# Designing a minibinder against a DUF6455 protein

The target is a DUF6455 domain-containing protein from Rhodobacterales: MGFLSYFQRLDRAGRLFNGMADRMGVDVRADNGSEAGVAAYRGALMRCANCARPETCAGWQVEHHTAAAPPDYCRNRDVLEAMMRS

The starting binder has 92 residues: HVKKMVKKIINYFKKKFGKKFAEKLRDFMDEIVEEHKKGKLSEKEFEKYRKDFSKLARKLAKKVANYEYSENFITMQAEDALDFVIAELKKQ

The predicted pose of the binder on its target:
Amino acid sequence: MGFLSYFQRLDRAGRLFNGMADRMGVDVRADNGSEAGVAAYRGALMRCANCARPETCAGWQVEHHTAAAPPDYCRNRDVLEAMMRS
Amino acid sequence: HVKKMVKKIINYFKKKFGKKFAEKLRDFMDEIVEEHKKGKLSEKEFEKYRKDFSKLARKLAKKVANYEYSENFITMQAEDALDFVIAELKKQ
């Protein structure tokens, strides 16, 4: 049963997504719980969980305290930029 | 061995989000397991439980969310955990 390794992978993805959002000034601690918002967050998390460059992302975040945009390879660019405008 | 799976899930949640969070989710998961034993739950009944569980999980997640673990993240992990439990129940 591999569900614990699945949870651990999601935990890393969550830390990377949240870390990127923090650098952009985006608050991903949503509290409304709307179905659309939850679905969007789930999609973003799955994109991070399947990211080809998780260690590159982690290293980039160490070197950048703030950022106007995520790195070019980030598959969550559109969702993060949309959250900045909201 | 769904009971063993629930125990492992709850121990994981207890370590990450605390005893109160874990025990409330355990109570809900135990109810689903027991009702399935009494008579196989239909897909419609599983979906009703999923919706009710998601509402409970989000309410509990609001209490334990912090800078590291957002409400949405915690709710998602709880929902995925129930999906594993339901998948195991469907094997029976």

The site combines a nonpolar patch (target F3, L4, Y6, F7, L10, Y41 and L45) with charged target residues D11, R29 and R42. The binder meets it with helix 1, helix 4 and the loop before helix 4. All structures and binding effects here are computed predictions, not experimental findings.

Mutations are always in the binder. Each design is built on and compared with the current lead, initially the starting sequence.

## The helices facing target F3 and F7

Problem: After Y67F+A81R+E88P, is the binder predicted to bind more or less avidly?

Solution: Much less avidly, with no reliable placement on the target. Binder A81 lies against target F7, where arginine may be too bulky, and proline could distort helix 4. Binder Y67 only grazes target R29.

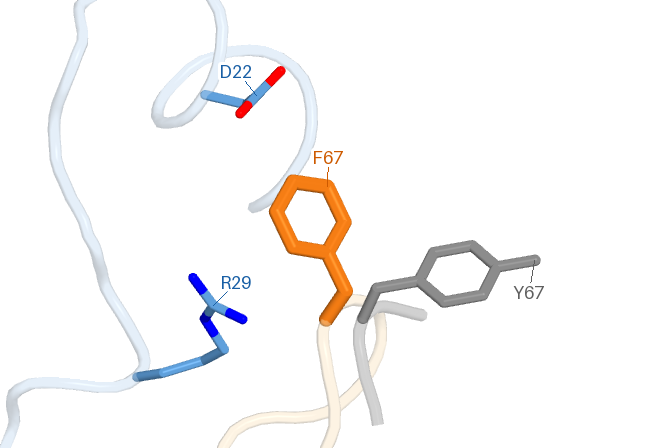
Y67F near target D22 and R29, with the old side chain gray, the new one orange and target residues blue. Here and below, any dashes link polar atoms that lie close in one sampled model; the description keeps to bonds found in a majority of the models.

Problem: Is I9F+R58V+Q77M expected to enhance or reduce affinity?

Solution: Expected to reduce it, and the docking becomes uncertain. Methionine cannot keep binder Q77's hydrogen bond to the target F7 backbone, while phenylalanine at 9 may crowd target F3. Either could contribute.

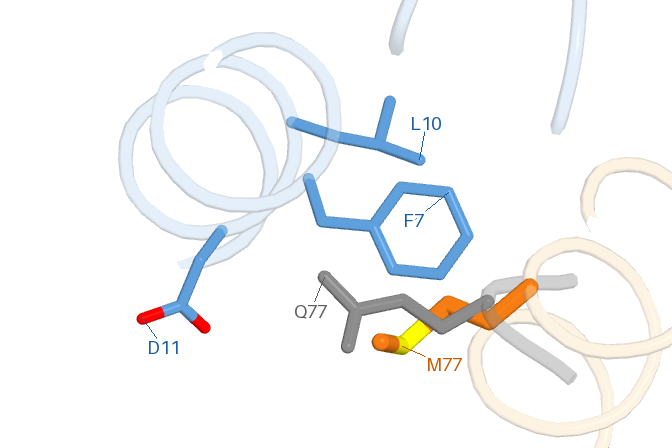
Q77M with target F7, L10 and D11.

Problem: Does N72F+F73K+F84V help, hurt or leave predicted binding alone?

Solution: It hurts, and no dependable complex emerges. Binder F73 fills the space among target L10, D11, G14, Y41 and L45, and binder F84 covers target F3, Y6 and F7. Losing these rings plausibly outweighs adding one beside target Y41.

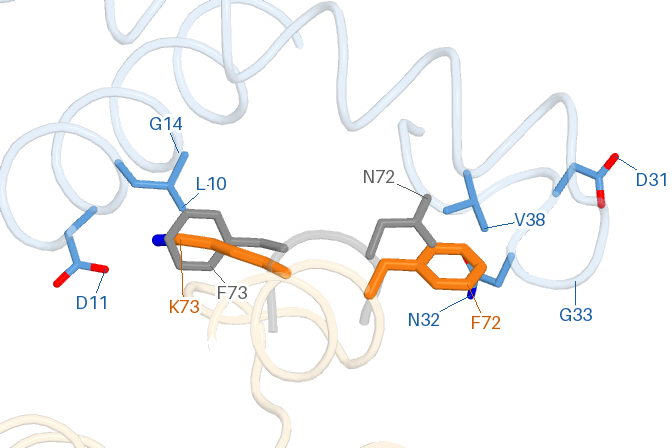
F73K and N72F with target L10, D11, G14 and V38.

Problem: Is the modelled effect of Y12P+K16R+F84M on affinity enhancing, neutral or detrimental?

Solution: Strongly detrimental, leaving the binder's position unresolved. Proline removes a ring lying on target L4 and F7 and may break helix 1. Arginine keeps the charge that pairs with target D11, but methionine gives up the ring at 84.

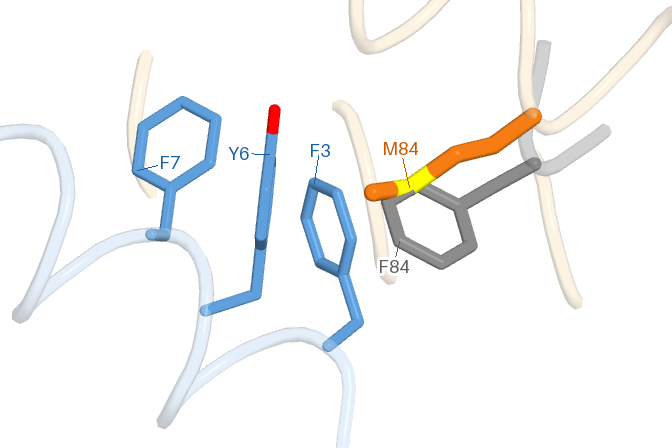
F84M with target F3, Y6 and F7.

## The rim and the nonpolar patch

Problem: With R58G, is binding predicted to be more or less avid?

Solution: Apparently neither. Binder R58, in helix 3, only brushes target G33 and V38, and glycine makes no lasting contact. Binder S70 also leaves target R29, so these peripheral contacts seem dispensable. The current lead stays.

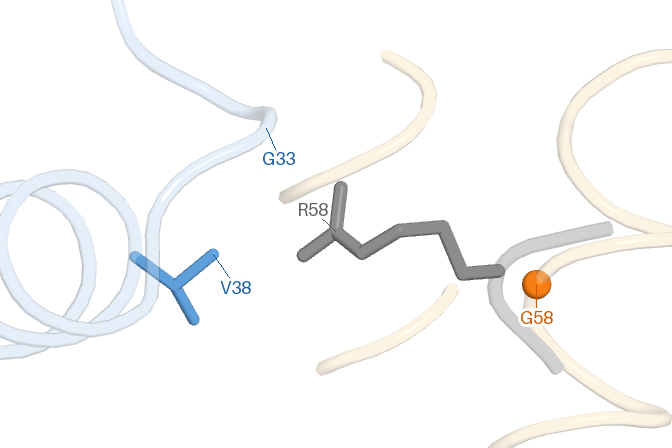
R58G with target G33 and V38.

Problem: Is F84D expected to raise or lower affinity?

Solution: Expected to lower it sharply, with no trustworthy docking. This lone mutation puts a small, charged side chain against target F3, Y6 and F7. Aspartate probably pays to shed its water while replacing little of the ring's packing.

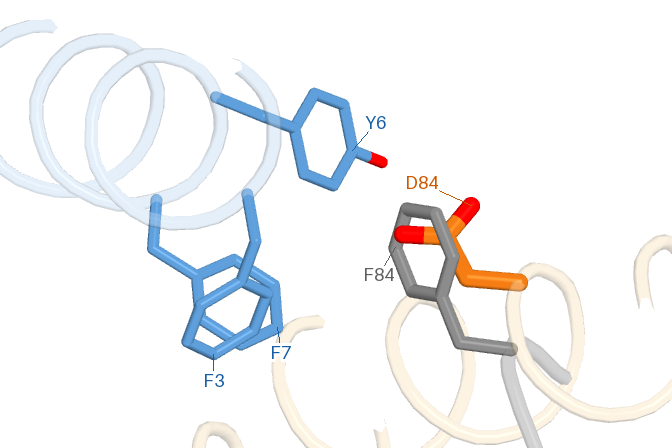
F84D with target F3, Y6 and F7.

Problem: How does E71D+N72I rate for predicted binding: helpful, harmful or neutral?

Solution: Neutral, so neither mutation is kept. Neither acid at 71 holds a target contact. Isoleucine at 72 retains target Y41 and adds target N32 and V38, but the extra packing brings no evident benefit.

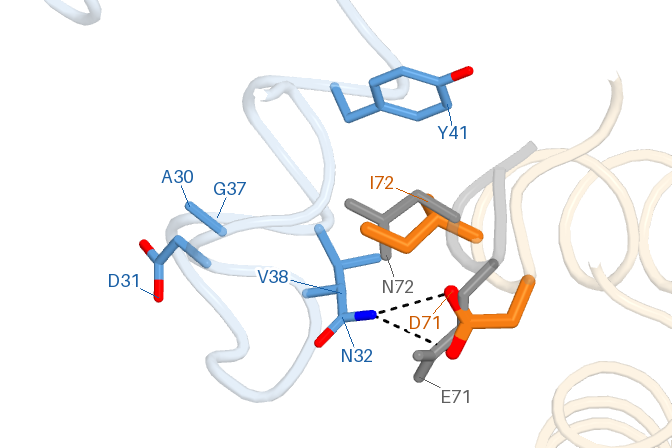
N72I and E71D with target N32, V38 and Y41.

Problem: Would you classify M76Y as enhancing, neutral or detrimental to predicted affinity?

Solution: Detrimental, and the binding arrangement becomes doubtful. Flexible binder M76 nestles among target L10, R42, L45 and M46. A rigid, hydroxyl-tipped ring probably fits that space poorly.

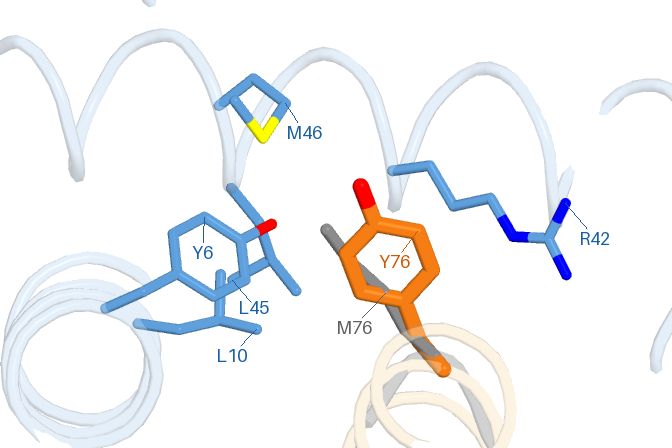
M76Y with target L10, R42, L45 and M46.

Problem: After Y12Q+A81V, does the modelled binder hold on more or less avidly?

Solution: Far less avidly, it seems, with no settled orientation. Both positions touch target F7. Glutamine withdraws aromatic cover from target F7 and L4, and branched valine may crowd the ring of F7. Their effects cannot be separated.

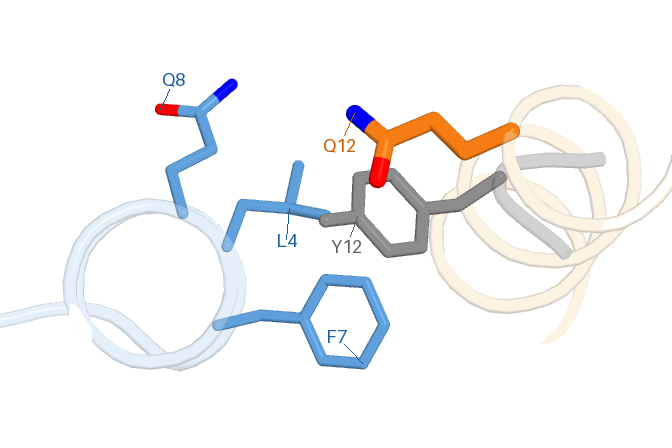
Y12Q with target L4, F7 and Q8.

Problem: Is Y67F alone expected to enhance or reduce affinity?

Solution: Expected to do neither, and it is set aside. The loop residue still skims target R29, and now N18, so its hydroxyl seems unimportant. This points to A81R, E88P or both for the first design's loss.

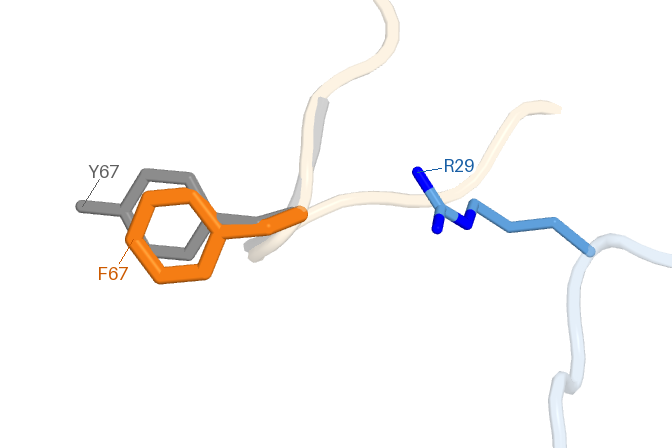
Y67F with target R29.

Problem: Is I9V+K62R+E79Y predicted to help, hurt or be neutral?

Solution: It hurts, and the complex is no longer modelled with confidence. Valine offers target F3 less surface, and tyrosine cannot form binder E79's salt bridge with target R42. Binder K62 has no stable target contact to lose.

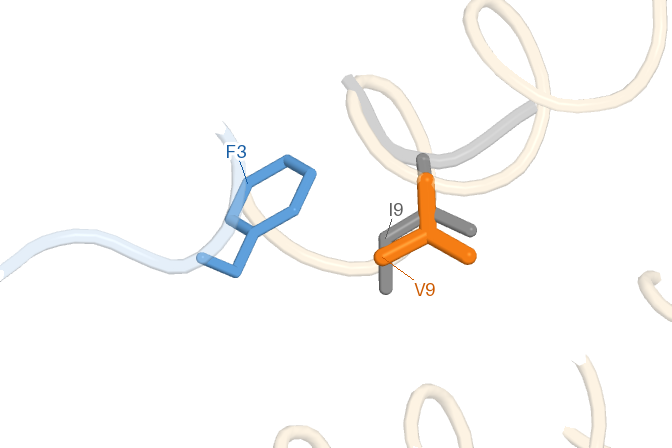
I9V with target F3.

## Helix 4 opposite target Y6 and R42

Problem: Is the computed effect of D80G on affinity enhancing, neutral or detrimental?

Solution: Enhancing, and this becomes the current lead. Glycine surrenders a salt bridge to target R42, plus a hydrogen bond and most packing with target Y6. Elsewhere, binder Y69, S70 and M76 lose contacts, while binder Q77 settles onto target F7 and binder F84 reaches target G2. The contacts don't fully explain the gain; perhaps the helix seats better without a partly buried acid.

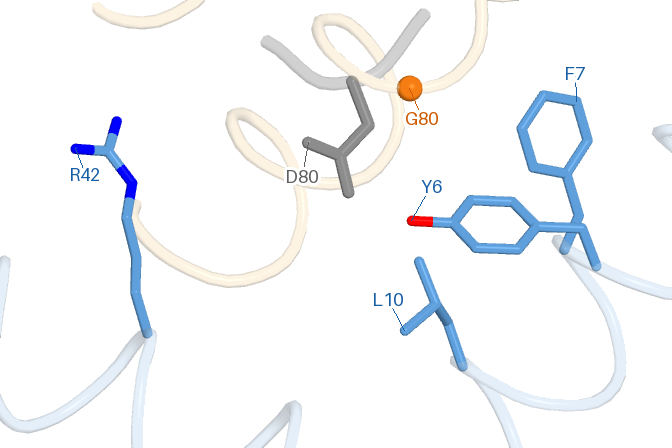
D80G with target Y6, F7, L10 and R42.

Problem: After K8E+E71Q+M76L, is predicted binding more or less avid?

Solution: Less avid, it seems. Position 8 still touches target F3, glutamine at 71 removes a like-charge approach to target D31, and leucine at 76 trades target Y41 and M46 for L10. These changes offer no clear cause.

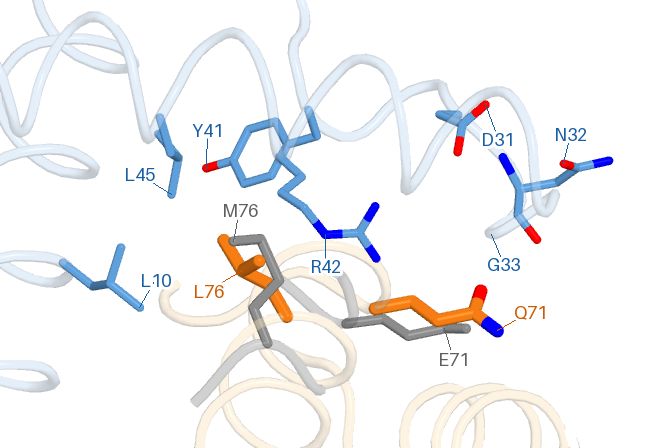
M76L and E71Q with target L10, D31, G33, R42 and L45.

Problem: Is S70P+M76L+A81G expected to increase or decrease affinity?

Solution: Expected to increase it, and all three join the current lead. Proline rests on target R29 and may stiffen the loop, while leucine keeps target R42 and L45. Glycine at 81 scarcely meets target F7, which binder I9 now reaches. M76L also appears in the previous design, so its own effect remains unknown.

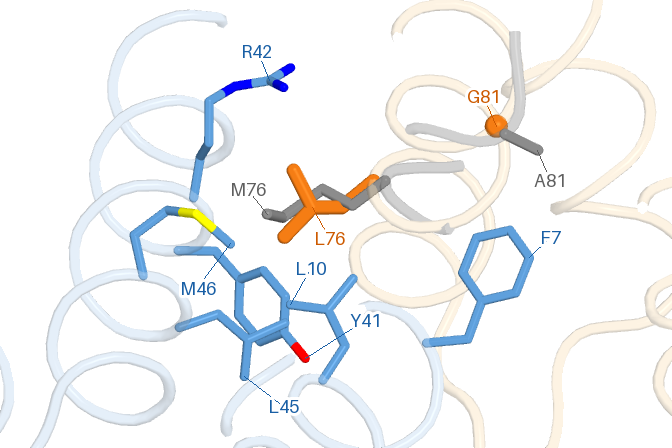
M76L and A81G with target F7, R42 and L45.

## The loop and the start of helix 4

Problem: For predicted binding, does E68Y+E79Y help, hurt or make no difference?

Solution: It hurts badly. Position 68 stays marginal beside target N18, while tyrosine at 79 loses the salt bridge to target R42, the likelier cause. Binder Y12 also slips off target L4, and a new hydrogen bond from binder Y67 to target D22 does not compensate.

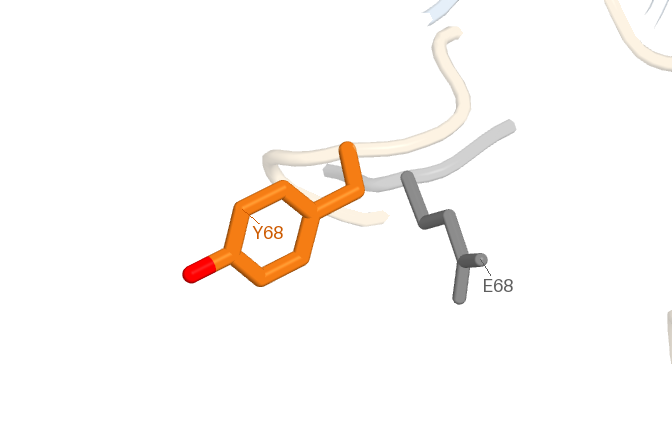
E68Y, with no target residue near enough to be drawn.

Problem: How would you classify I9L+F73E+E79L for predicted affinity: enhancing, neutral or detrimental?

Solution: Detrimental. Leucine at 9 keeps target F3 and F7. Glutamate at 73 hydrogen-bonds to target Y41 but abandons target L10 and G14 and sits near negatively charged target D11. The salt bridge from 79 and binder Q77's bond to the target backbone both vanish, so several losses may add up.

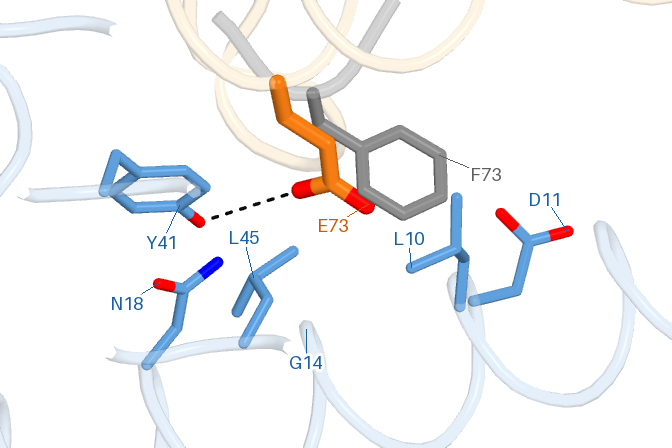
F73E with target L10, D11, G14, Y41 and L45.

Problem: After Y67K+E71V, is the binder predicted to bind more or less avidly?

Solution: More avidly, it seems, and both mutations are kept. Lysine only brushes target N18 and R29, and valine makes no persistent contact, so direct contacts don't explain the gain. A more positive charge near target D22 and D31 might contribute.

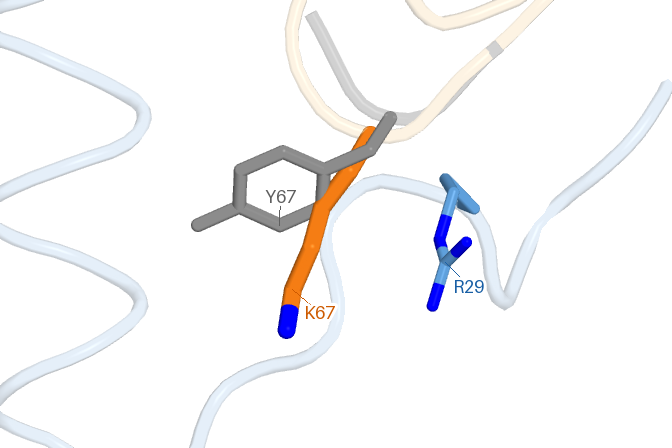
Y67K with target R29.

## What this target wants

The best design carries Y67K+S70P+E71V+M76L+D80G+A81G and is predicted to bind far better than the start, with a confidently modelled interface: HVKKMVKKIINYFKKKFGKKFAEKLRDFMDEIVEEHKKGKLSEKEFEKYRKDFSKLARKLAKKVANKEYPVNFITLQAEGGLDFVIAELKKQ

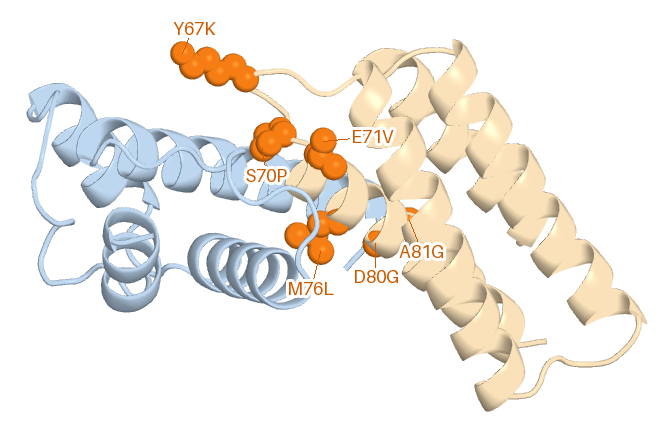
The final complex, with the target pale blue, the binder pale orange and side chains that differ from the start as orange spheres.

The predictions favor aromatic cover for the nonpolar patch: binder F84 over target F3 and Y6, binder Y12 on target L4 and F7, and binder F73 among target L10, Y41 and L45. Only position 84 is tested alone. Aliphatic binder I9 and L76 complete the packing.

They also favor retaining binder E79 opposite target R42, binder K16 opposite target D11, and binder Q77 bonded to the target F7 backbone, though none is tested singly. Glycine is preferred to aspartate at 80, even at the cost of a salt bridge, and the best design also has glycine at 81. The rim is more permissive, with K67, P70 and V71 in the favored combination.

The predictions argue against aspartate at 84 and tyrosine at 76. Less directly, they discourage charge at 73, larger side chains at 81, and proline within the contacting helices.